Mutating a nanobody against a Streptomyces FERM domain-containing protein

The starting design is a 126-residue nanobody that lays its CDR3 loop along a strand of its target, a FERM domain-containing protein from Streptomyces (possibly a single domain of it). Every interface here is a computer model, and every binding effect is predicted from such models rather than measured.

Target: MPSKFVTPDPQEIVNALGVEPETTGETQTTVNLVDVTGEDLTFSYDAVGQSVTVRWCTPSGKVLLNMFREGAILLRVQEGDGETRLVVEFETGDTSGELRVQVFPEVSITETSLFS

Starting design: EVQLVESGGGLVQAGGSLRLFCAASGFTSDRYLDAWLRQAPGKRREWVADISSDGEIDYADSVKDRFTISRDNAKNTVSLQMNSLKPEDTAIYFCARLTIRVEFGGQYILTVKMYWGQGTQVTVSS

Co-folded model of the target and the binder:
């Protein structure tokens, strides 16, 4: 593999979000955002598989967003301008992009893809 | 600028009724979900009911058969009719809208965002 998926120390996630990341597979880490957001929202990443998953549901179980994206190269936790967010950069041979998961003050998810 | 503004809260005796309103303005997305949530003192925010832009409705079990959510598209308002109120229904009630927007061009942009009103107090006396 010519690139790797750089992820933060789990303590950075705890410090920014107050959420303990959980190992949910050999290489997968899951951040359950329900307590910090009040939403049925989970963010998972796999440093070996170079992928992320975002799942957001209503309390009734209606799926609002179920996203899986490969080609992740960098996950950051950002605090700034009164906001707290998870940001993932993606790069493949023919696409690049960004996923922003704003957690505070309100939930906002933006995904951008650019084809080359 | 987008806004959600709740109204209709107040003090009511147990067994009584109250109707909440949520006025939405400035929204441009045609795909969205409107919801009522509530937060009692010392508790987490609790989902009460939701209605999609397609008109699909769901309720929490604790309010089913007592509460009715509805939407008036002409007035861009969502209402919550609350009947047979109990002291346990005492809370700040929040209106929320989740919007989904997809843009295409030389790039793809998906935006999913939750908007909240400031809340309206409902107090049910015993």

Binder Y108, L110 and V112 form backbone hydrogen bonds with target S113, E111 and I109, respectively. Binder L98, V112 and M114 gather around target W56, while binder K113 makes a salt bridge with target E106. In CDR2, D50 and D58 both pair with K62 in a target loop. Below, residues belong to the binder unless marked as the target's.

Problem: What does D50P/L110D, spanning CDR2 and CDR3, do to the starting design?

Solution: Predicted binding is weaker. D50 originally pairs with target K62, and L110 bonds to the backbone of target E111. The mutant cannot be placed reliably, but proline's lack of charge is one plausible cost.

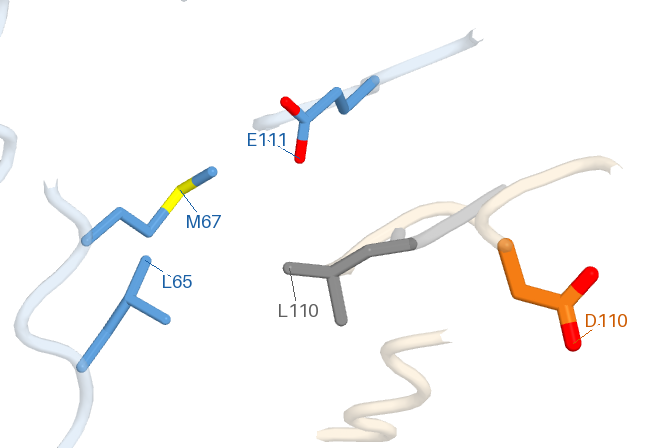
L110D, with the old side chain gray, the new one orange, and target L65, M67 and E111 blue. The close-ups each come from a single predicted structure, whose polar contacts are dashed; a bond that most other predictions lack is treated as absent in the text.

Problem: How does L33Q/Y108N/T111V/V112Y, in CDR1 and CDR3, fare?

Solution: It is predicted to be deleterious, and its placement is uncertain. Tyrosine may be too bulky where V112 nestles against target W56 and L65, although the other mutations could contribute.

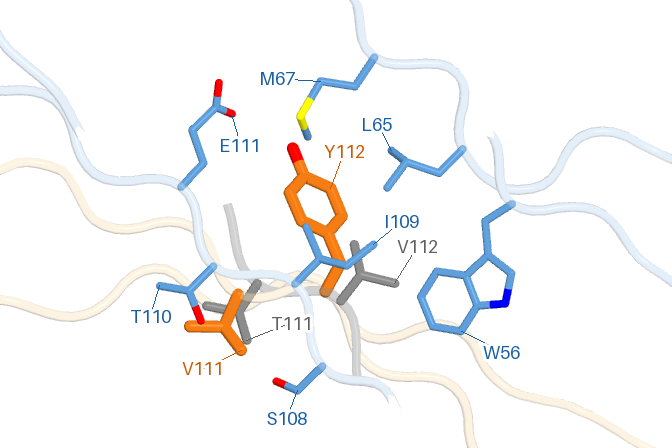
V112Y and T111V near target W56, L65, I109 and T110.

Problem: What follows from Y108H/L110R/T111M/M114N, all in CDR3?

Solution: The modelled interaction gets weaker, with no dependable structure to inspect. Polar asparagine may be a poor substitute for M114 against the ring of target W56, and two strand-pairing residues change as well.

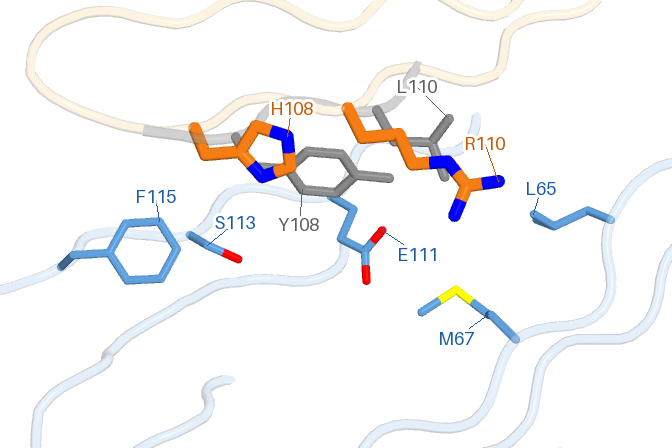
L110R and Y108H near target M67, E111 and S113.

Problem: What is the effect of S52L/E56D/D58S/I109F, mostly in CDR2?

Solution: It is predicted to be neutral and is not kept. S58 retains only a hydrogen bond to target K62, but D56 supplies a replacement salt bridge and L52 leans on the same lysine. F109 rests against target T112. Gains and losses seem to cancel.

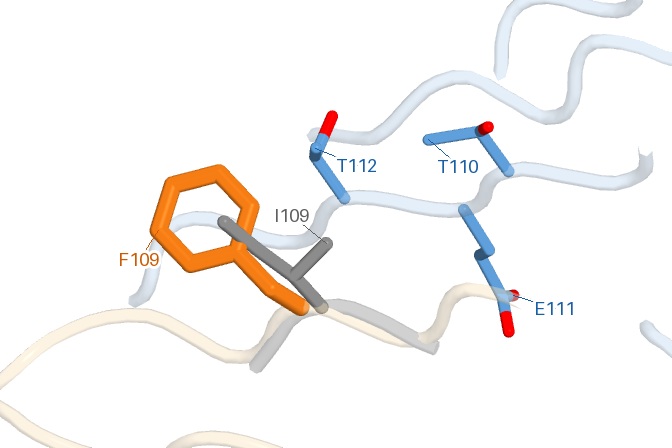
I109F beside target T110, E111 and T112.

Problem: How does CDR3 respond to Y108F/I109D?

Solution: The pair is predicted to be tolerated, without gain, so the start remains the working design. F108 preserves tyrosine's contacts with target S113, suggesting that the hydroxyl is dispensable. D109 hydrogen-bonds to target T112, which isoleucine only grazes.

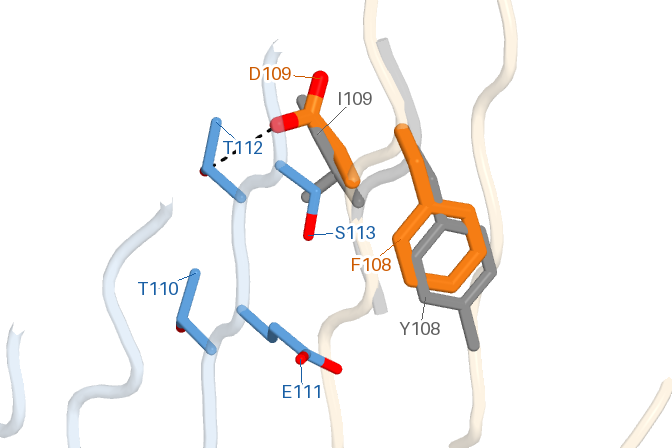
Y108F and I109D along target T110 to S113.

Problem: What happens with G106Y/I109W/T111V/K113D in CDR3?

Solution: Predicted affinity is lower, and the new contacts are uncertain. K113D puts a negative charge where lysine pairs with target E106, so repulsion is a reasonable suspect.

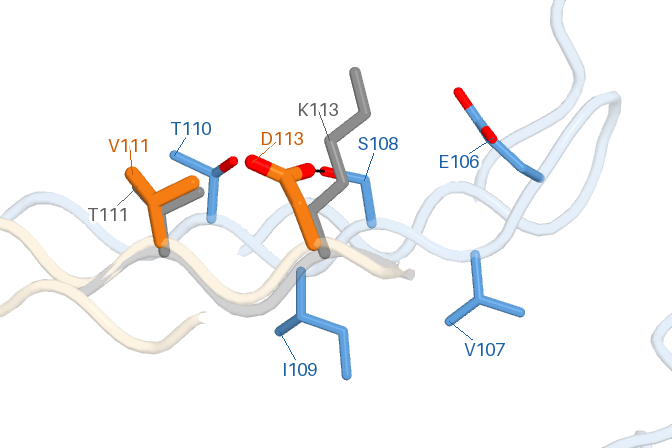
K113D and T111V along target E106 to T110.

Problem: What does Y108F/M114Y do in the same loop?

Solution: Predicted binding is much stronger, and this becomes the working design. F108 still holds target S113, while Y114 keeps methionine's contact with target W56 and also reaches target E39. I109 settles against target T112, though K113 loses its salt bridge. The broader reach of Y114 may explain the gain, but neither mutation is tested alone.

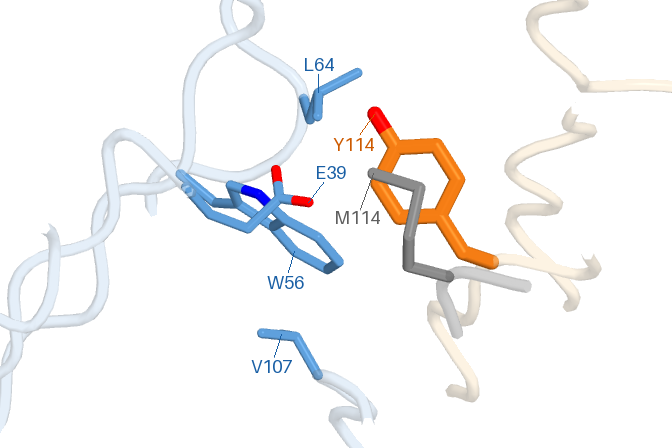
M114Y among target E39, W56, L64 and V107.

Problem: How does L98V, at the base of CDR3, compare with the working design?

Solution: Predicted affinity is about the same, so leucine stays. The shorter valine keeps target L64 but lets go of target W56, while D50 gains a possibly compensating hydrogen bond to target S60.

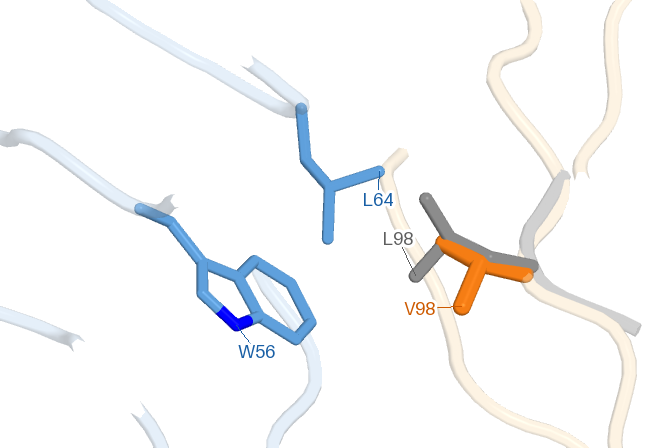
L98V beside target W56 and L64.

Problem: What comes of I109T/T111I/K113R/Y114M in CDR3?

Solution: The set is predicted to be severely damaging. It removes the side chains lying against target T112 (I109) and target E39 and W56 (Y114). Those losses may matter, but no trustworthy structure emerges to confirm it.

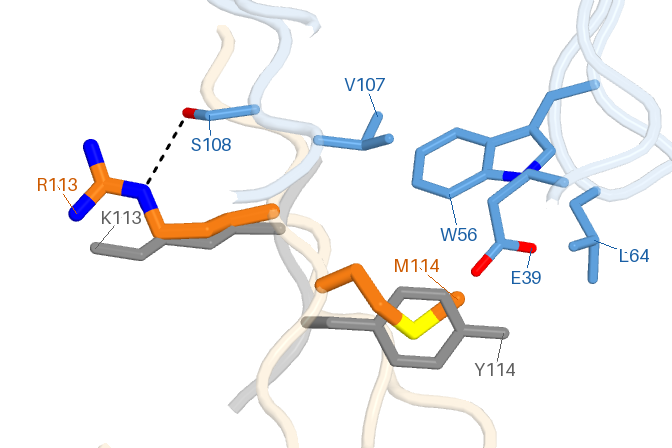
Y114M and K113R near target E39, W56, V107 and S108.

Problem: Where does D50Q/F108I, in CDR2 and CDR3, lead?

Solution: The modelled interaction gets much weaker, and the binder's position is unresolved. Uncharged glutamine cannot reproduce the salt bridge to target K62, and isoleucine may cover target S113 less well than a flat ring.

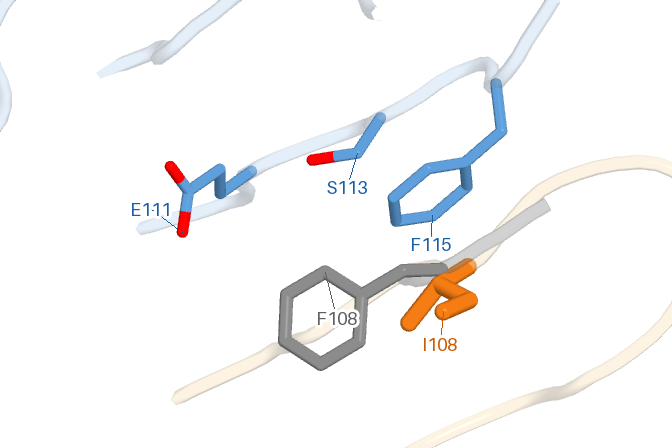
F108I near target E111, S113 and F115.

Problem: What if CDR3 receives only T111I/Y114M?

Solution: Predicted binding is weaker. Position 111 stays in light contact with target I109 and T110, whereas M114 keeps target W56 but loses target E39. D58 also slips off target S60. These losses apparently outweigh the restored salt bridge between K113 and target E106.

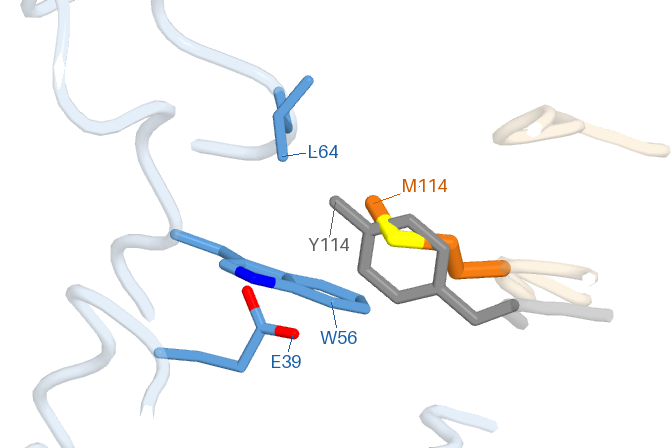
Y114M beside target E39, W56 and L64.

Problem: What does the CDR3 mutation K113R do alone?

Solution: It is predicted to be beneficial and joins the working design. Lysine skims target V107 and S108, and arginine also brushes target E106. Charge attraction may help, but such faint contacts do not really explain the gain.

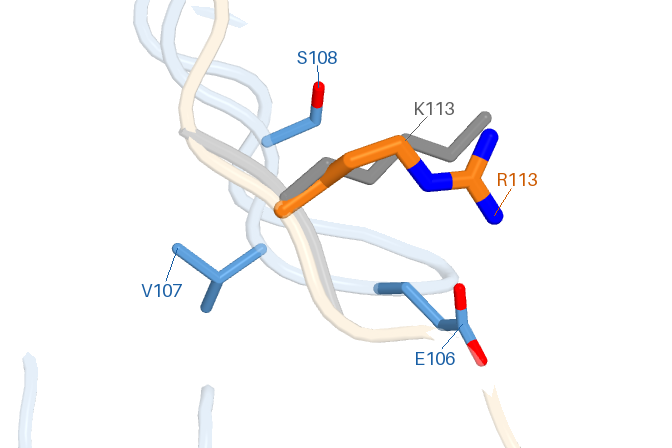
K113R beside target E106, V107 and S108.

Problem: With R113 in place, how does Q107G/Y114R in CDR3 fare?

Solution: Predicted affinity is lower. R114 keeps tyrosine's packing and adds a salt bridge to target E39 and a backbone hydrogen bond to target V107. However, I109 loses target T112, and W116 loses its hydrogen bond to target E106. Position 107 makes little contact either way, but glycine's flexibility may loosen the loop.

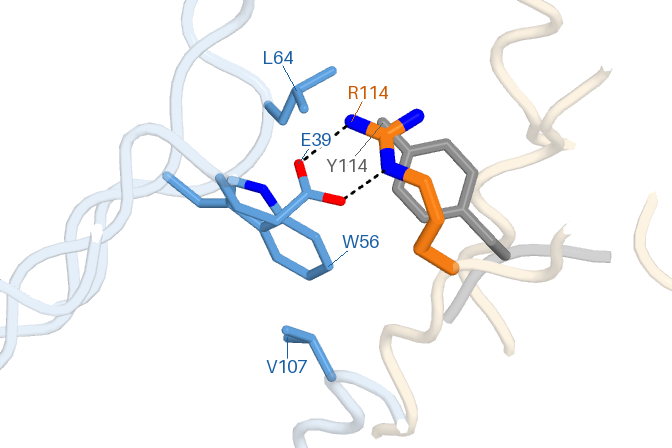
Y114R among target E39, W56, L64 and V107.

Problem: What is the result of R31I/Q107G/F108Y/Y114M, in CDR1 and CDR3?

Solution: The combination is predicted to be deleterious. Position 31 has no lasting contact before or after. Y108 hydrogen-bonds to target E111, R113 pairs with target E106, and backbone bonds form to target V107 and F115. Against that, M114 gives up target E39, and L33, D58 and W116 each lose a contact. Extra hydrogen bonds evidently guarantee little.

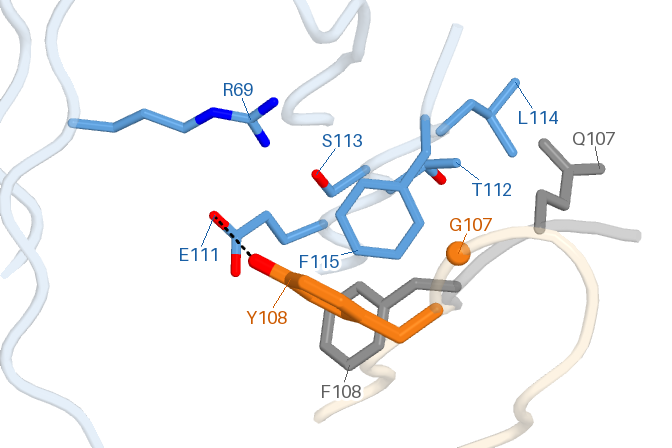
F108Y and Q107G near target R69 and E111 to F115.

Problem: How does D58E/L98M, in CDR2 and CDR3, turn out?

Solution: Predicted binding is far weaker, with no reliable arrangement of the complex. D58 fits against target S60 and K62, and L98 against target W56 and L64. Charge and hydrophobicity are broadly preserved, so extra length at either site may be the trouble.

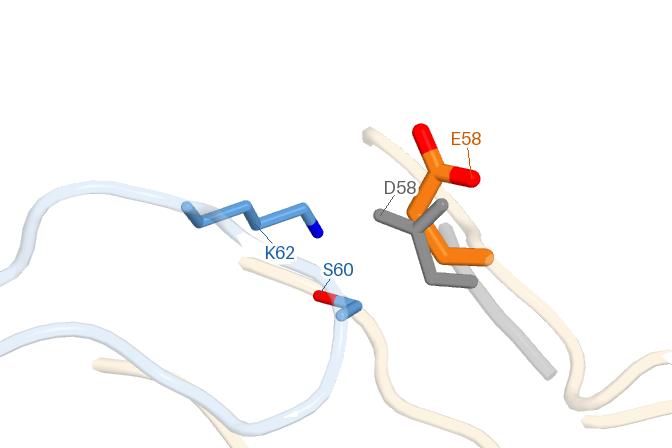
D58E beside target S60 and K62.

Problem: What does E56D/L98V/T111V/Y114R do across the same two loops?

Solution: It is predicted to be highly advantageous and becomes the working design. R114 stays against target W56 while adding a salt bridge to target E39 and a backbone bond to target V107. D56, V98 and V111 keep their predecessors' contacts. L33 now meets target K62, D50 bonds to target S60, and F108 takes over from L110 in packing against target E111, though W116 loses its hydrogen bond. Arginine's long, charged side chain plausibly suits a tryptophan beside a glutamate, yet predicted binding falls when it comes with Q107G, so credit belongs to the combination.

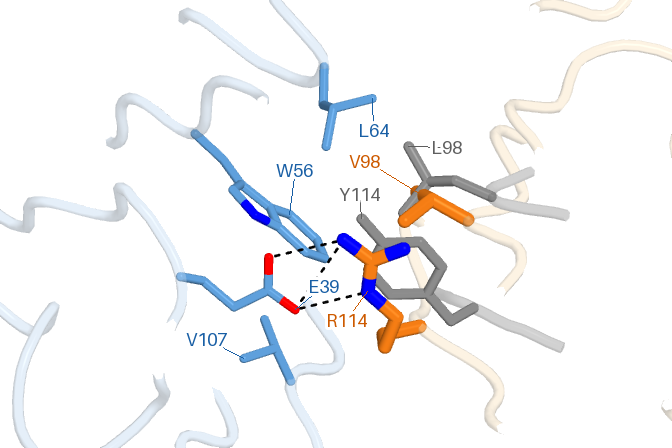
Y114R and L98V among target E39, W56, L64 and V107.

Problem: What happens when CDR3 takes L110G/V112M?

Solution: The modelled interaction gets far weaker. Both backbone bonds, to target E111 and I109, survive, and M112 adds target L64 to valine's contacts with target W56 and L65. The contacts alone do not explain the drop; glycine may destabilize the strand, or methionine may crowd the site.

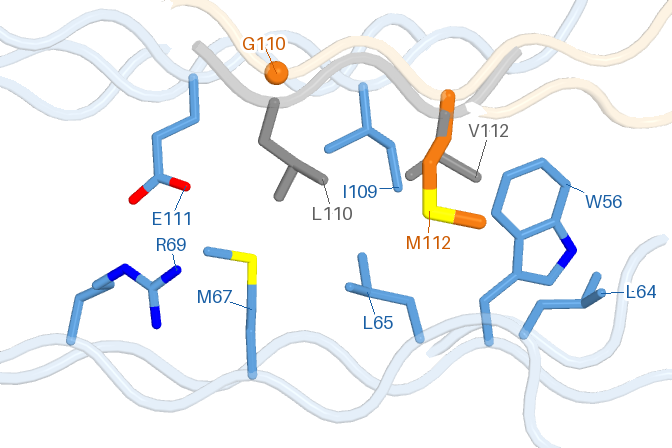
V112M and L110G near target W56, L64, L65, I109 and E111.

The best design overall carries E56D/L98V/Y108F/T111V/K113R/M114R, and its predicted binding is much stronger than that of the start, with a confidently modelled interface.

Final design: EVQLVESGGGLVQAGGSLRLFCAASGFTSDRYLDAWLRQAPGKRREWVADISSDGDIDYADSVKDRFTISRDNAKNTVSLQMNSLKPEDTAIYFCARVTIRVEFGGQFILVVRRYWGQGTQVTVSS

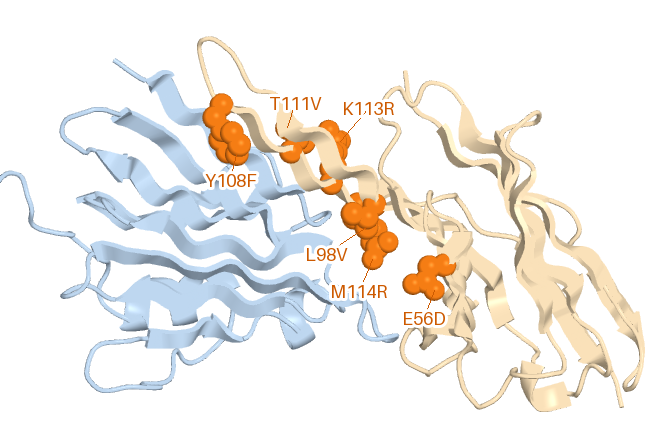
The final complex, with the target pale blue, the binder pale orange and the side chains that differ from the start as orange spheres.

Against this target, the predictions favor a CDR3 that pairs backbone to backbone, through positions 108, 110, 112 and 114, with target S113, E111, I109 and V107. They favor an aromatic ring at 108, leucine at 110, and compact hydrophobic residues near target W56: valine at 112, and valine or leucine at 98. Arginine is preferred to lysine at 113. Position 114 does best spanning target W56 and E39, with tyrosine or, in suitable company, arginine. In CDR2, aspartates at 50 and 58 hold target K62, while framework W47 rests on target P59 and S60.

The predictions disfavor designs with glycine at 107 or 110, charge at 110, larger residues at 112, an acid at 113, no acid at 50, or longer side chains at 58 and 98. Each warning comes from mutations made in groups, so the blame on any single position remains an inference.